The target was the luciferase domain-containing protein from Halococcus hamelinensis.

Target sequence: MNIMKSITVEVSEWPGVSVGSHRYGGEEFTVSGREIGHVHGKQQADIPFPKRLRDVLLAENKTSKHHIYPESSWVTHYFDTEADIDETIELLLISYIYHVRAQQHREDVDPAIAGVDVETELTRLNPSEALRAAFDGRALV

Starting minibinder sequence: NYFTRDQQYVADVIILEYANEKDLDGGVPVEDLVDELERRARKTLKISKEDFPRAEFIELLREIMRDRNR

Computed backbone of the complex, before any changes:
Amino acid sequence: MNIMKSITVEVSEWPGVSVGSHRYGGEEFTVSGREIGHVHGKQQADIPFPKRLRDVLLAENKTSKHHIYPESSWVTHYFDTEADIDETIELLLISYIYHVRAQQHREDVDPAIAGVDVETELTRLNPSEALRAAFDGRALV
Amino acid sequence: NYFTRDQQYVADVIILEYANEKDLDGGVPVEDLVDELERRARKTLKISKEDFPRAEFIELLREIMRDRNR
């Protein structure tokens, strides 16, 4: 029904995710103190990525440059329909598993994320070779 | 001087990009970060040193780093 609520309900159930108010309105999702994205009432999500990963997503036409700071490593993804909801959740999942992998092996790791199988989740996304290489921090062959 | 709303949003992103790139926890003293982050923000926003709202920027940086504590 409410598109933003549908996204929030799904993402809030991911291991270790907290939902809070975003500074400029809407809802912000975090894992281990790291924002994985936020959604707000103009039917858009703003999502952080490492630059290499963000550049691949734009090159493959998966999403759009950030609406205020287009040269940043963030993207803005707009949603109007059910297909847009699924696309938005998929982008947030990529951000989530990236941040989980970065935090997962720390001694002080949140137990909620310690068992997340990042490789399985990435494989389920059926990523292009370029996307997988960027996620892994490898040069494309 | 004060940031416009869009400038404040850009400043947020600059801080978050840097903190993510360096994998910084919220315990890192703001004093260690502010000069480099101001330099990056002034360059991106095209604001001179004289016009840069440093006090507002420091408060923004403190809030962002506080949120990165677990």

All structures and binding effects described here were inferred by computation, not observed in experiments.

## Trial 1: E17L and D25G

E17, in the binder's first helix, lay against target S72 and S73 and hydrogen-bonded to the side chain and backbone of S73. Binder loop residue D25 formed salt bridges with target R34 and R106. Replacing them with leucine and glycine was predicted to impair binding severely, and the starting design remained the current lead. The variant could not be placed reliably on the target. Losing both carboxylates probably removed polar anchoring, although their contributions could not be separated.

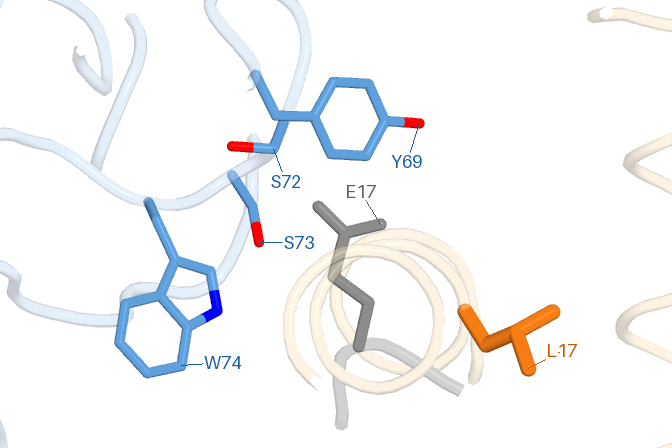
E17L overlaid on the earlier pose near target Y69, S72, S73 and W74, with the old side chain gray, the new one orange and target residues blue. Dashes in these pictures mark polar contacts in a single prediction; only those that persist from model to model count as bonds in the text.

## Trial 2: I14A and T44N

Binder I14 in helix 1 and T44 in helix 2 both rested against target Y69. The variant with alanine and asparagine at these positions ranked lower and was dropped. N44 still met Y69, but A14 scarcely reached it, and binder E17 lost a hydrogen bond to target S73. Thinner nonpolar cover for the tyrosine ring may have outweighed the contacts gained elsewhere.

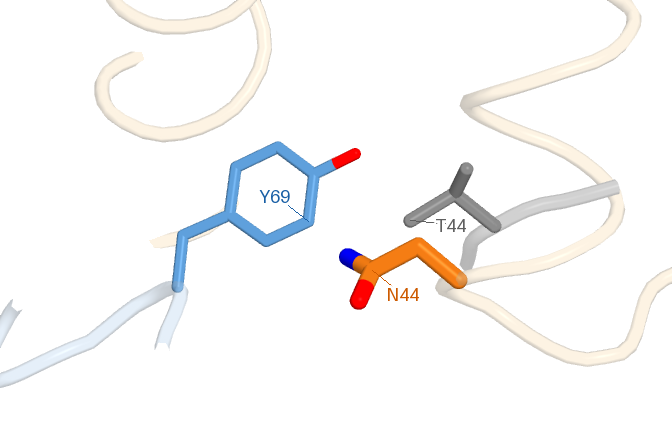
T44N beside target Y69.

## Trial 3: E63R

E63, in binder helix 3, formed a salt bridge with target R23. Reversing its charge left the ranking about the same, and the current lead was kept. R63 lay against R23 despite their like charges, and binder T44 gained a hydrogen bond to target Y69. The salt bridges from binder D23 and D25 also disappeared, suggesting that these ion pairs contributed little or were readily compensated.

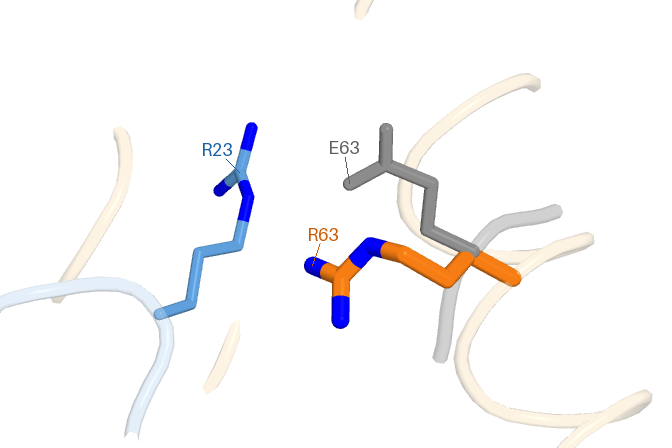
E63R beside target R23.

## Trial 4: D23G and V28E

Both substitutions fell in a binder loop, where D23 paired with target R34 and V28 had no lasting target contact. The pair made no appreciable difference to predicted binding and was not adopted. Neither new residue engaged the target, while binder Y9 gained a hydrogen bond to target H66. The D23 salt bridge again appeared dispensable.

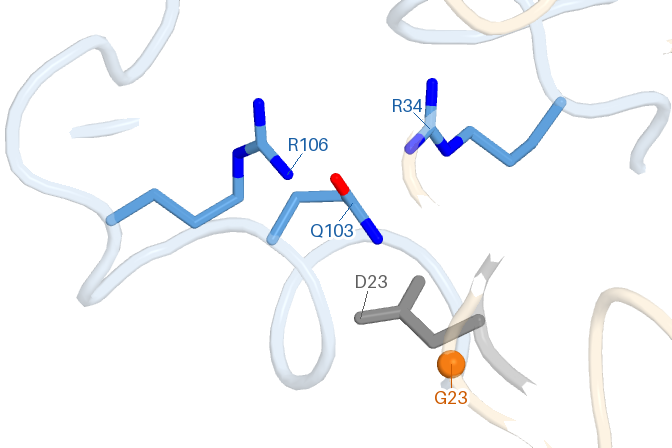
D23G with target R34, Q103 and R106.

## Trial 5: D25E and R70I

Binder D25 bridged target R34 and R106. The binder's terminal R70 sat near those same arginines, hydrogen-bonded to target Q103 and the S32 backbone, and formed a salt bridge with target D108. Together, the substitutions were expected to reduce affinity and were discarded. E25 kept only the R106 pairing, and I70 merely grazed R34. Isoleucine cannot supply arginine's polar bonds, a plausible cost, but the longer acid at position 25 may also have contributed.

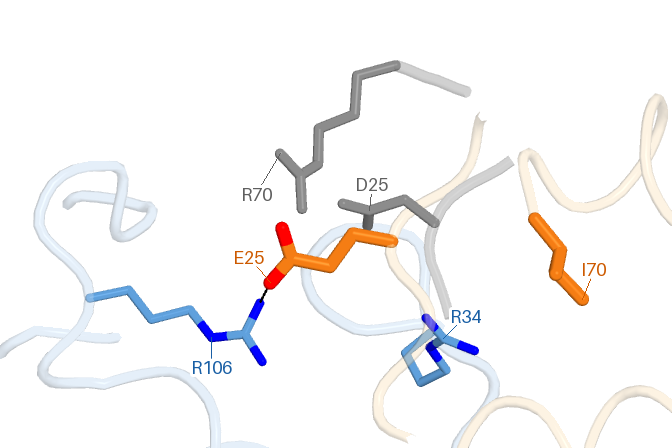
R70I and D25E near target R34 and R106, with the old binder overlaid on the new pose.

## Trial 6: L16F and R70K

L16 of binder helix 1 leaned on target W74, while R70 made its polar contacts with target S32, Q103 and D108. The double variant was much less likely to bind, by the model, and was set aside. No dependable binding geometry emerged. Phenylalanine may have been too bulky beside W74, or lysine may have failed to reproduce arginine's hydrogen bonds.

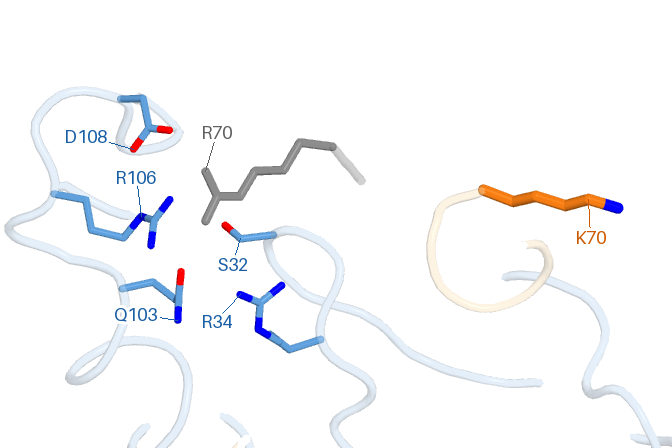
R70K overlaid on the earlier pose among target S32, R34, Q103, R106 and D108.

## Trial 7: E17M and N20G

In binder helix 1, E17 hydrogen-bonded to target S73, and N20 only brushed target R34 and H99. This variant ranked far lower, leaving the current lead unchanged. Its placement on the target was uncertain. As in trial 1, a nonpolar residue had replaced E17, which pointed to a need for hydrogen bonding there. However, neither trial isolated that change, and glycine could also have weakened the helix.

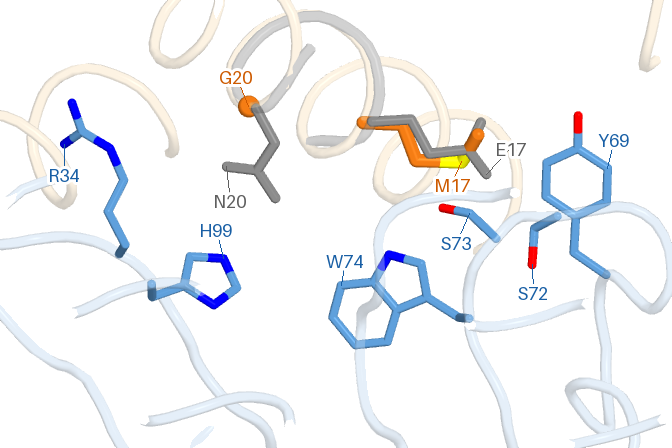
E17M and N20G overlaid on the earlier pose near target R34, Y69, S72, S73, W74 and H99.

## Trial 8: V13L and E63R

V13 of binder helix 1 touched target Y69 and W74, and binder E63 paired with target R23. The combination was predicted to improve binding and became the current lead. L13 retained both aromatic contacts and also reached target H66, while R63 again lay along R23. Binder Y9 and E17 gained hydrogen bonds to target H66 and Y69, respectively, although the loop's salt bridges to target R34 were lost. Because E63R alone had been neutral, the gain probably came from leucine filling the aromatic site more completely than valine.

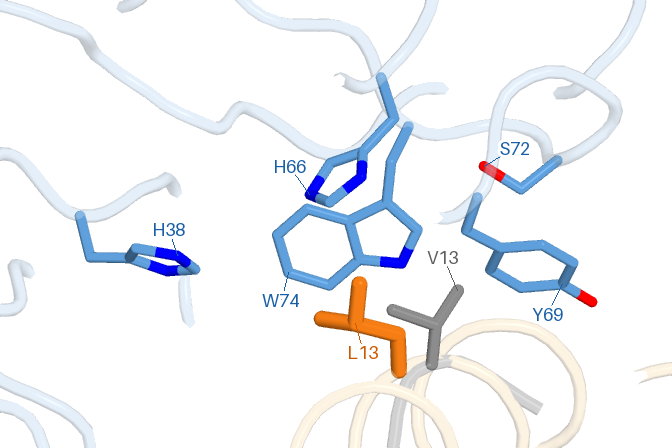
V13L among target H38, H66, Y69, S72 and W74.

## Trial 9: D67E

D67, in binder helix 3, made only glancing contact with target G33. Lengthening it to glutamate left expected affinity essentially unchanged, and the substitution was not retained. E67 was equally peripheral, so the extra methylene apparently brought no useful partner within reach.

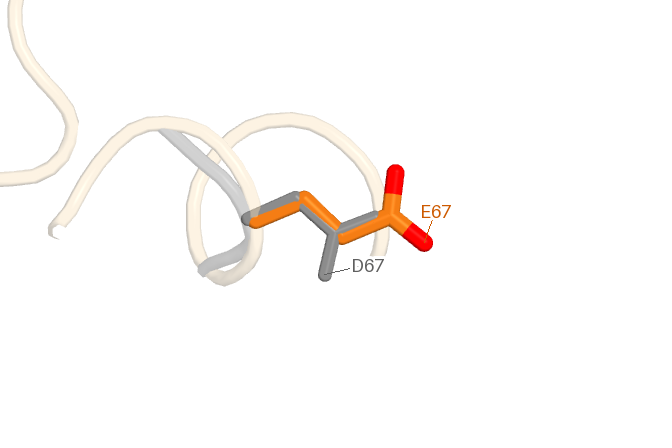
D67E, with no target residue close enough to be drawn.

## Trial 10: P29L

Binder loop residue P29 had no persistent contact with the target. With leucine in its place, the design ranked lower and was dropped. L29 also stayed clear of the target, so contacts did not explain the result. Proline may have helped hold the loop in shape.

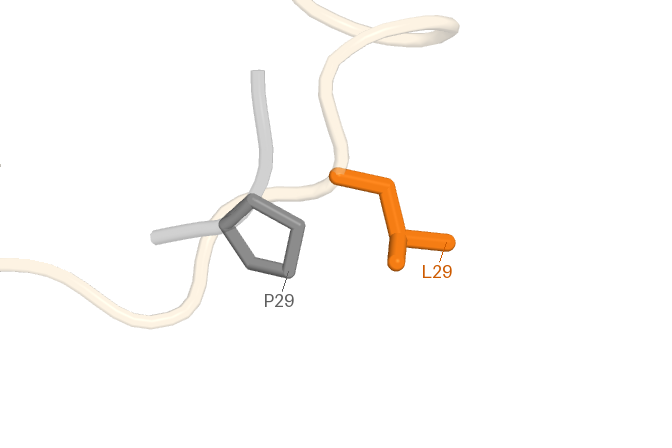
P29L, with no target residue near enough to appear.

## Trial 11: L16Q

L16 of binder helix 1 made a nonpolar contact with target W74. Glutamine here was expected to enhance affinity, and the variant became the current lead, retaining L13 and R63. Q16 still lay against W74 and added a hydrogen bond to target E35. Salt bridges from binder D23 to target R34 and from binder D25 to target R106 appeared, while binder D12 and R68 lost hydrogen bonds. Glutamine seemed to suit this mixed surface, with its methylenes meeting the indole ring and its amide satisfying the neighboring carboxylate.

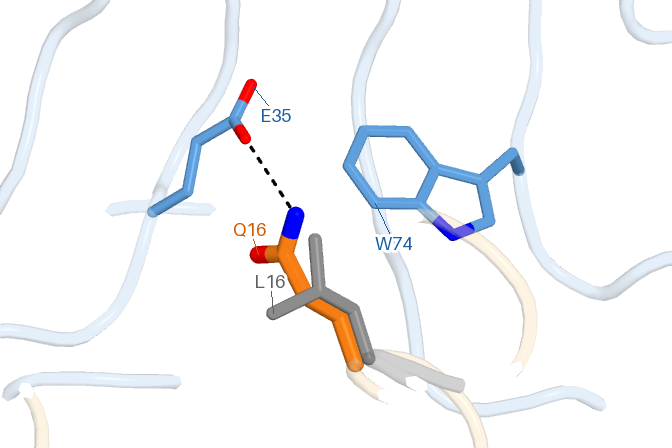
L16Q beside target E35 and W74.

## Trial 12: A19I

A19 lay in binder helix 1 without steadily touching the target. Isoleucine was predicted to impair binding greatly and was not kept. I19 made no lasting target contact either, leaving the drop unexplained by the interface. The larger, β-branched side chain might have disturbed the binder's own packing.

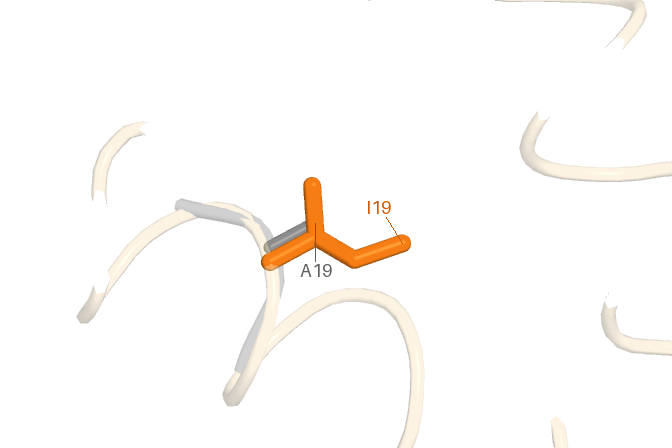
A19I, with no target residue within drawing range.

## Trial 13: L13W and R68E

Binder L13 nestled against target H66, Y69 and W74, with a backbone hydrogen bond to W74. R68, in binder helix 3, lay against the like-charged target R34. The variant carrying both substitutions ranked far below the current lead and was discarded. The model found no trustworthy arrangement of the complex. Tryptophan may have overfilled the aromatic site, but the charge reversal could equally have been responsible.

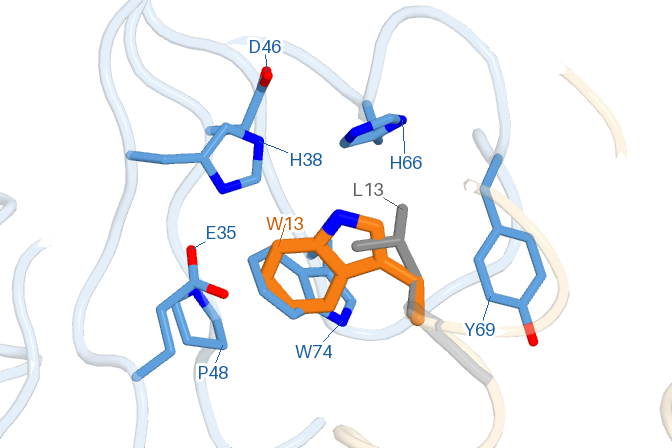
L13W overlaid on the earlier pose among target E35, H38, D46, P48, H66, Y69 and W74.

## Trial 14: T4S

T4, just ahead of binder helix 1, had no stable target contact. Serine made the design much less likely to bind, by the model, so threonine stayed. S4 likewise remained off the interface, but contacts from binder V10 to target Y69 and from binder R63 to target R23 were lost. A slight shift of the helix was possible, though the contacts gave no clear reason for so large an effect.

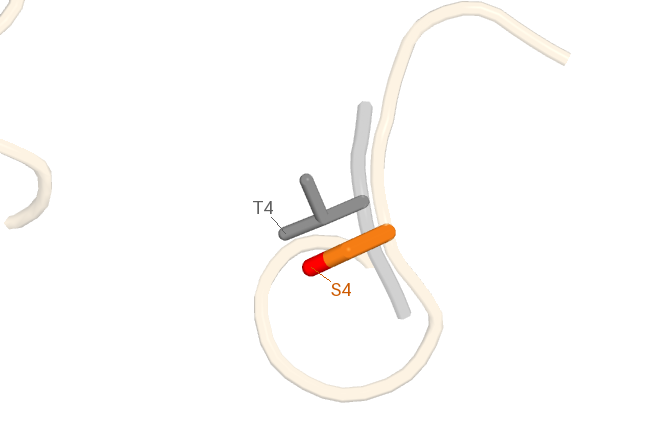
T4S, with no target residue close enough to be shown.

## Trial 15: R5E and A41F

R5, at the start of binder helix 1, rested on target Y24 and hydrogen-bonded to its backbone. A41 in binder helix 2 did not engage the target. These substitutions were expected to reduce affinity sharply and were not carried forward. E5 hardly reached Y24, binder Q8 lost that contact too, and F41 found no target partner. A weaker hold on Y24 and crowding within the binder by phenylalanine were both plausible causes.

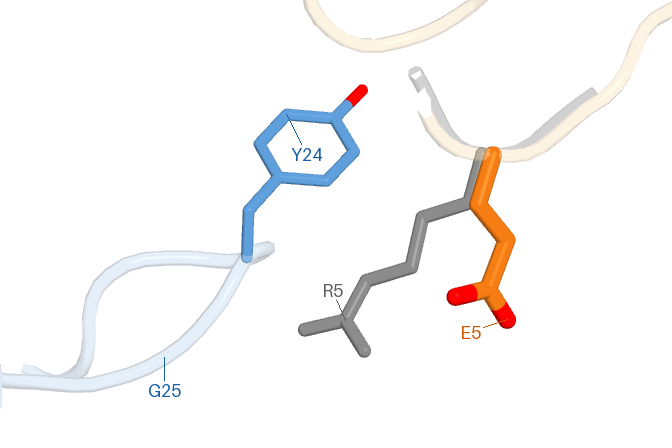
R5E beside target Y24 and G25.

## Trial 16: L13Q and R63E

Binder L13 occupied the site formed by target H66, Y69 and W74, and binder R63 lay along target R23. Their joint replacement ranked far lower, and the current lead stood. E63 restored the salt bridge with R23. Q13 hydrogen-bonded to H66 and still touched W74 but lost Y69, while binder E17 no longer rested against Y69 or S72. Since the exchange at position 63 had been neutral in trial 3, the likelier cause was a polar amide in a site better suited to hydrocarbon.

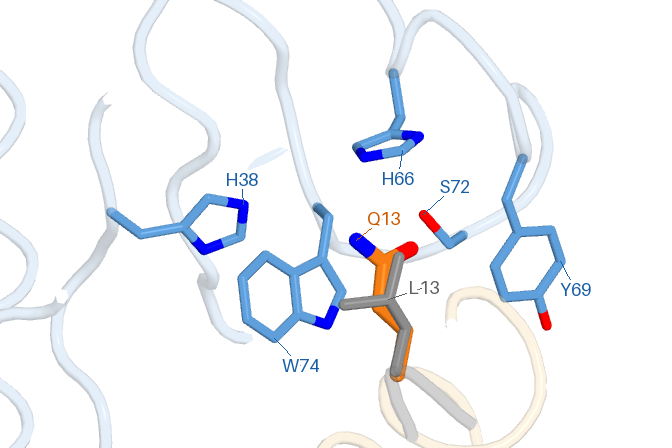
L13Q among target H38, H66, Y69, S72 and W74.

## Trial 17: K22Q

K22, at the end of binder helix 1, made no sustained target contact. Predicted binding was about the same with glutamine, which was not adopted. Q22 also stayed away from the target, and although binder R5 no longer rested on target Y24, the charge at position 22 seemed unimportant.

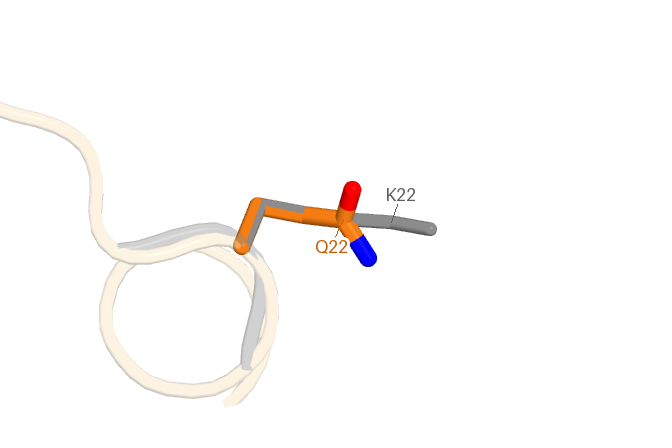
K22Q, with no target residue near enough to be drawn.

## Trial 18: T44N and D67T

Binder T44 touched target Y69, whereas binder D67 only skimmed target S32 and G33. The pair was predicted to impair binding and was dropped. N44 kept the Y69 contact and hydrogen-bonded to the backbone of target I68, while T67 just grazed target R23. However, binder Q8, V10 and R63 lost contact with target Y24, Y69 and R23, respectively. The new bond may have come at the expense of fit elsewhere. Both variants containing T44N had ranked lower, but neither isolated it.

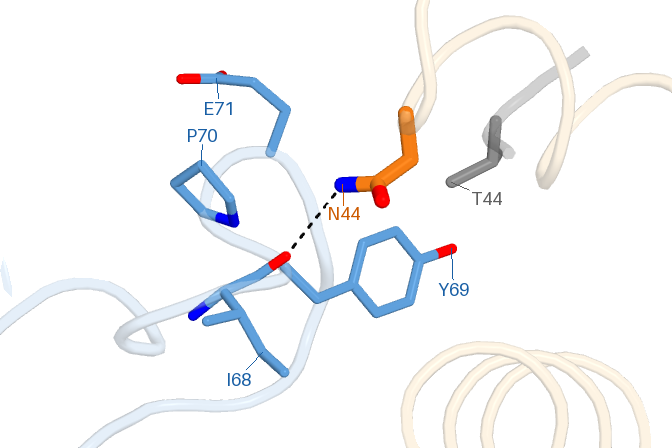
T44N beside target I68, Y69, P70 and E71.

## Trial 19: R68E

Binder R68 lay against target R34 despite their shared positive charge. Glutamate alone at this position was expected to reduce affinity greatly and was not retained. Rather than pairing with R34, E68 lost steady contact with the target. Binder V10 and R63 also lost contacts, although binder D67 gained a salt bridge to target R23. Arginine's long side chain and flat guanidinium group may have provided packing that mattered more than charge. This substitution could also have accounted for trial 13, leaving the effect of L13W unresolved.

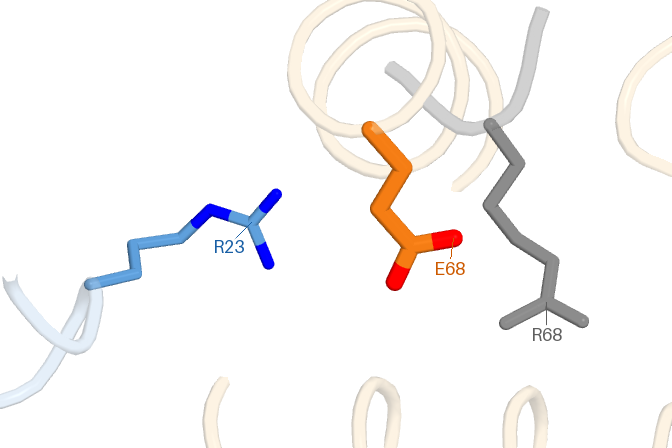
R68E with target R23, the old binder overlaid on the new pose.

## The final design and the target's preferences

The best design came from trial 11 and carried V13L, L16Q and E63R. It ranked far higher than the starting design, and its interface was predicted with confidence.

Final sequence: NYFTRDQQYVADLIIQEYANEKDLDGGVPVEDLVDELERRARKTLKISKEDFPRAEFIELLRRIMRDRNR

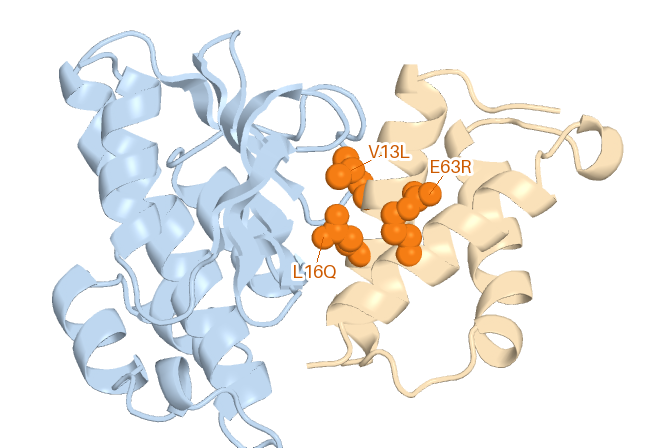
The final complex, with the target pale blue, the binder pale orange and side chains that differ from the start as orange spheres.

Binder helix 1 carried most of the modelled interface. R5, Q8, Y9 and D12 gathered around target Y24, and Y9 also hydrogen-bonded to target H38, D46 and H66, although it was never varied. Binder V10, I14 and T44 flanked target Y69.

The predictions favored a medium-sized aliphatic residue at binder position 13, with leucine spanning target H66, Y69 and W74. At position 16 they favored glutamine, which could both lie against target W74 and donate a hydrogen bond to target E35. They also favored keeping arginine at position 68, beside target R34. Evidence from paired substitutions supported, less firmly, a hydrogen-bonding glutamate at 17 for target Y69 and S73, a large nonpolar residue at 14, threonine at 44, and arginine at 5 and 70. Positions 22, 23, 28, 63 and 67 tolerated at least one alternative.

The predictions argued against an acid at position 68 and, more tentatively, against a polar residue at 13 or a nonpolar one at 17. They also favored preserving binder T4, A19 and P29, even though none steadily touched the target. Overall, they favored close packing against the target's aromatic residues, edged by hydrogen bonds, over simply matching charges to its arginines.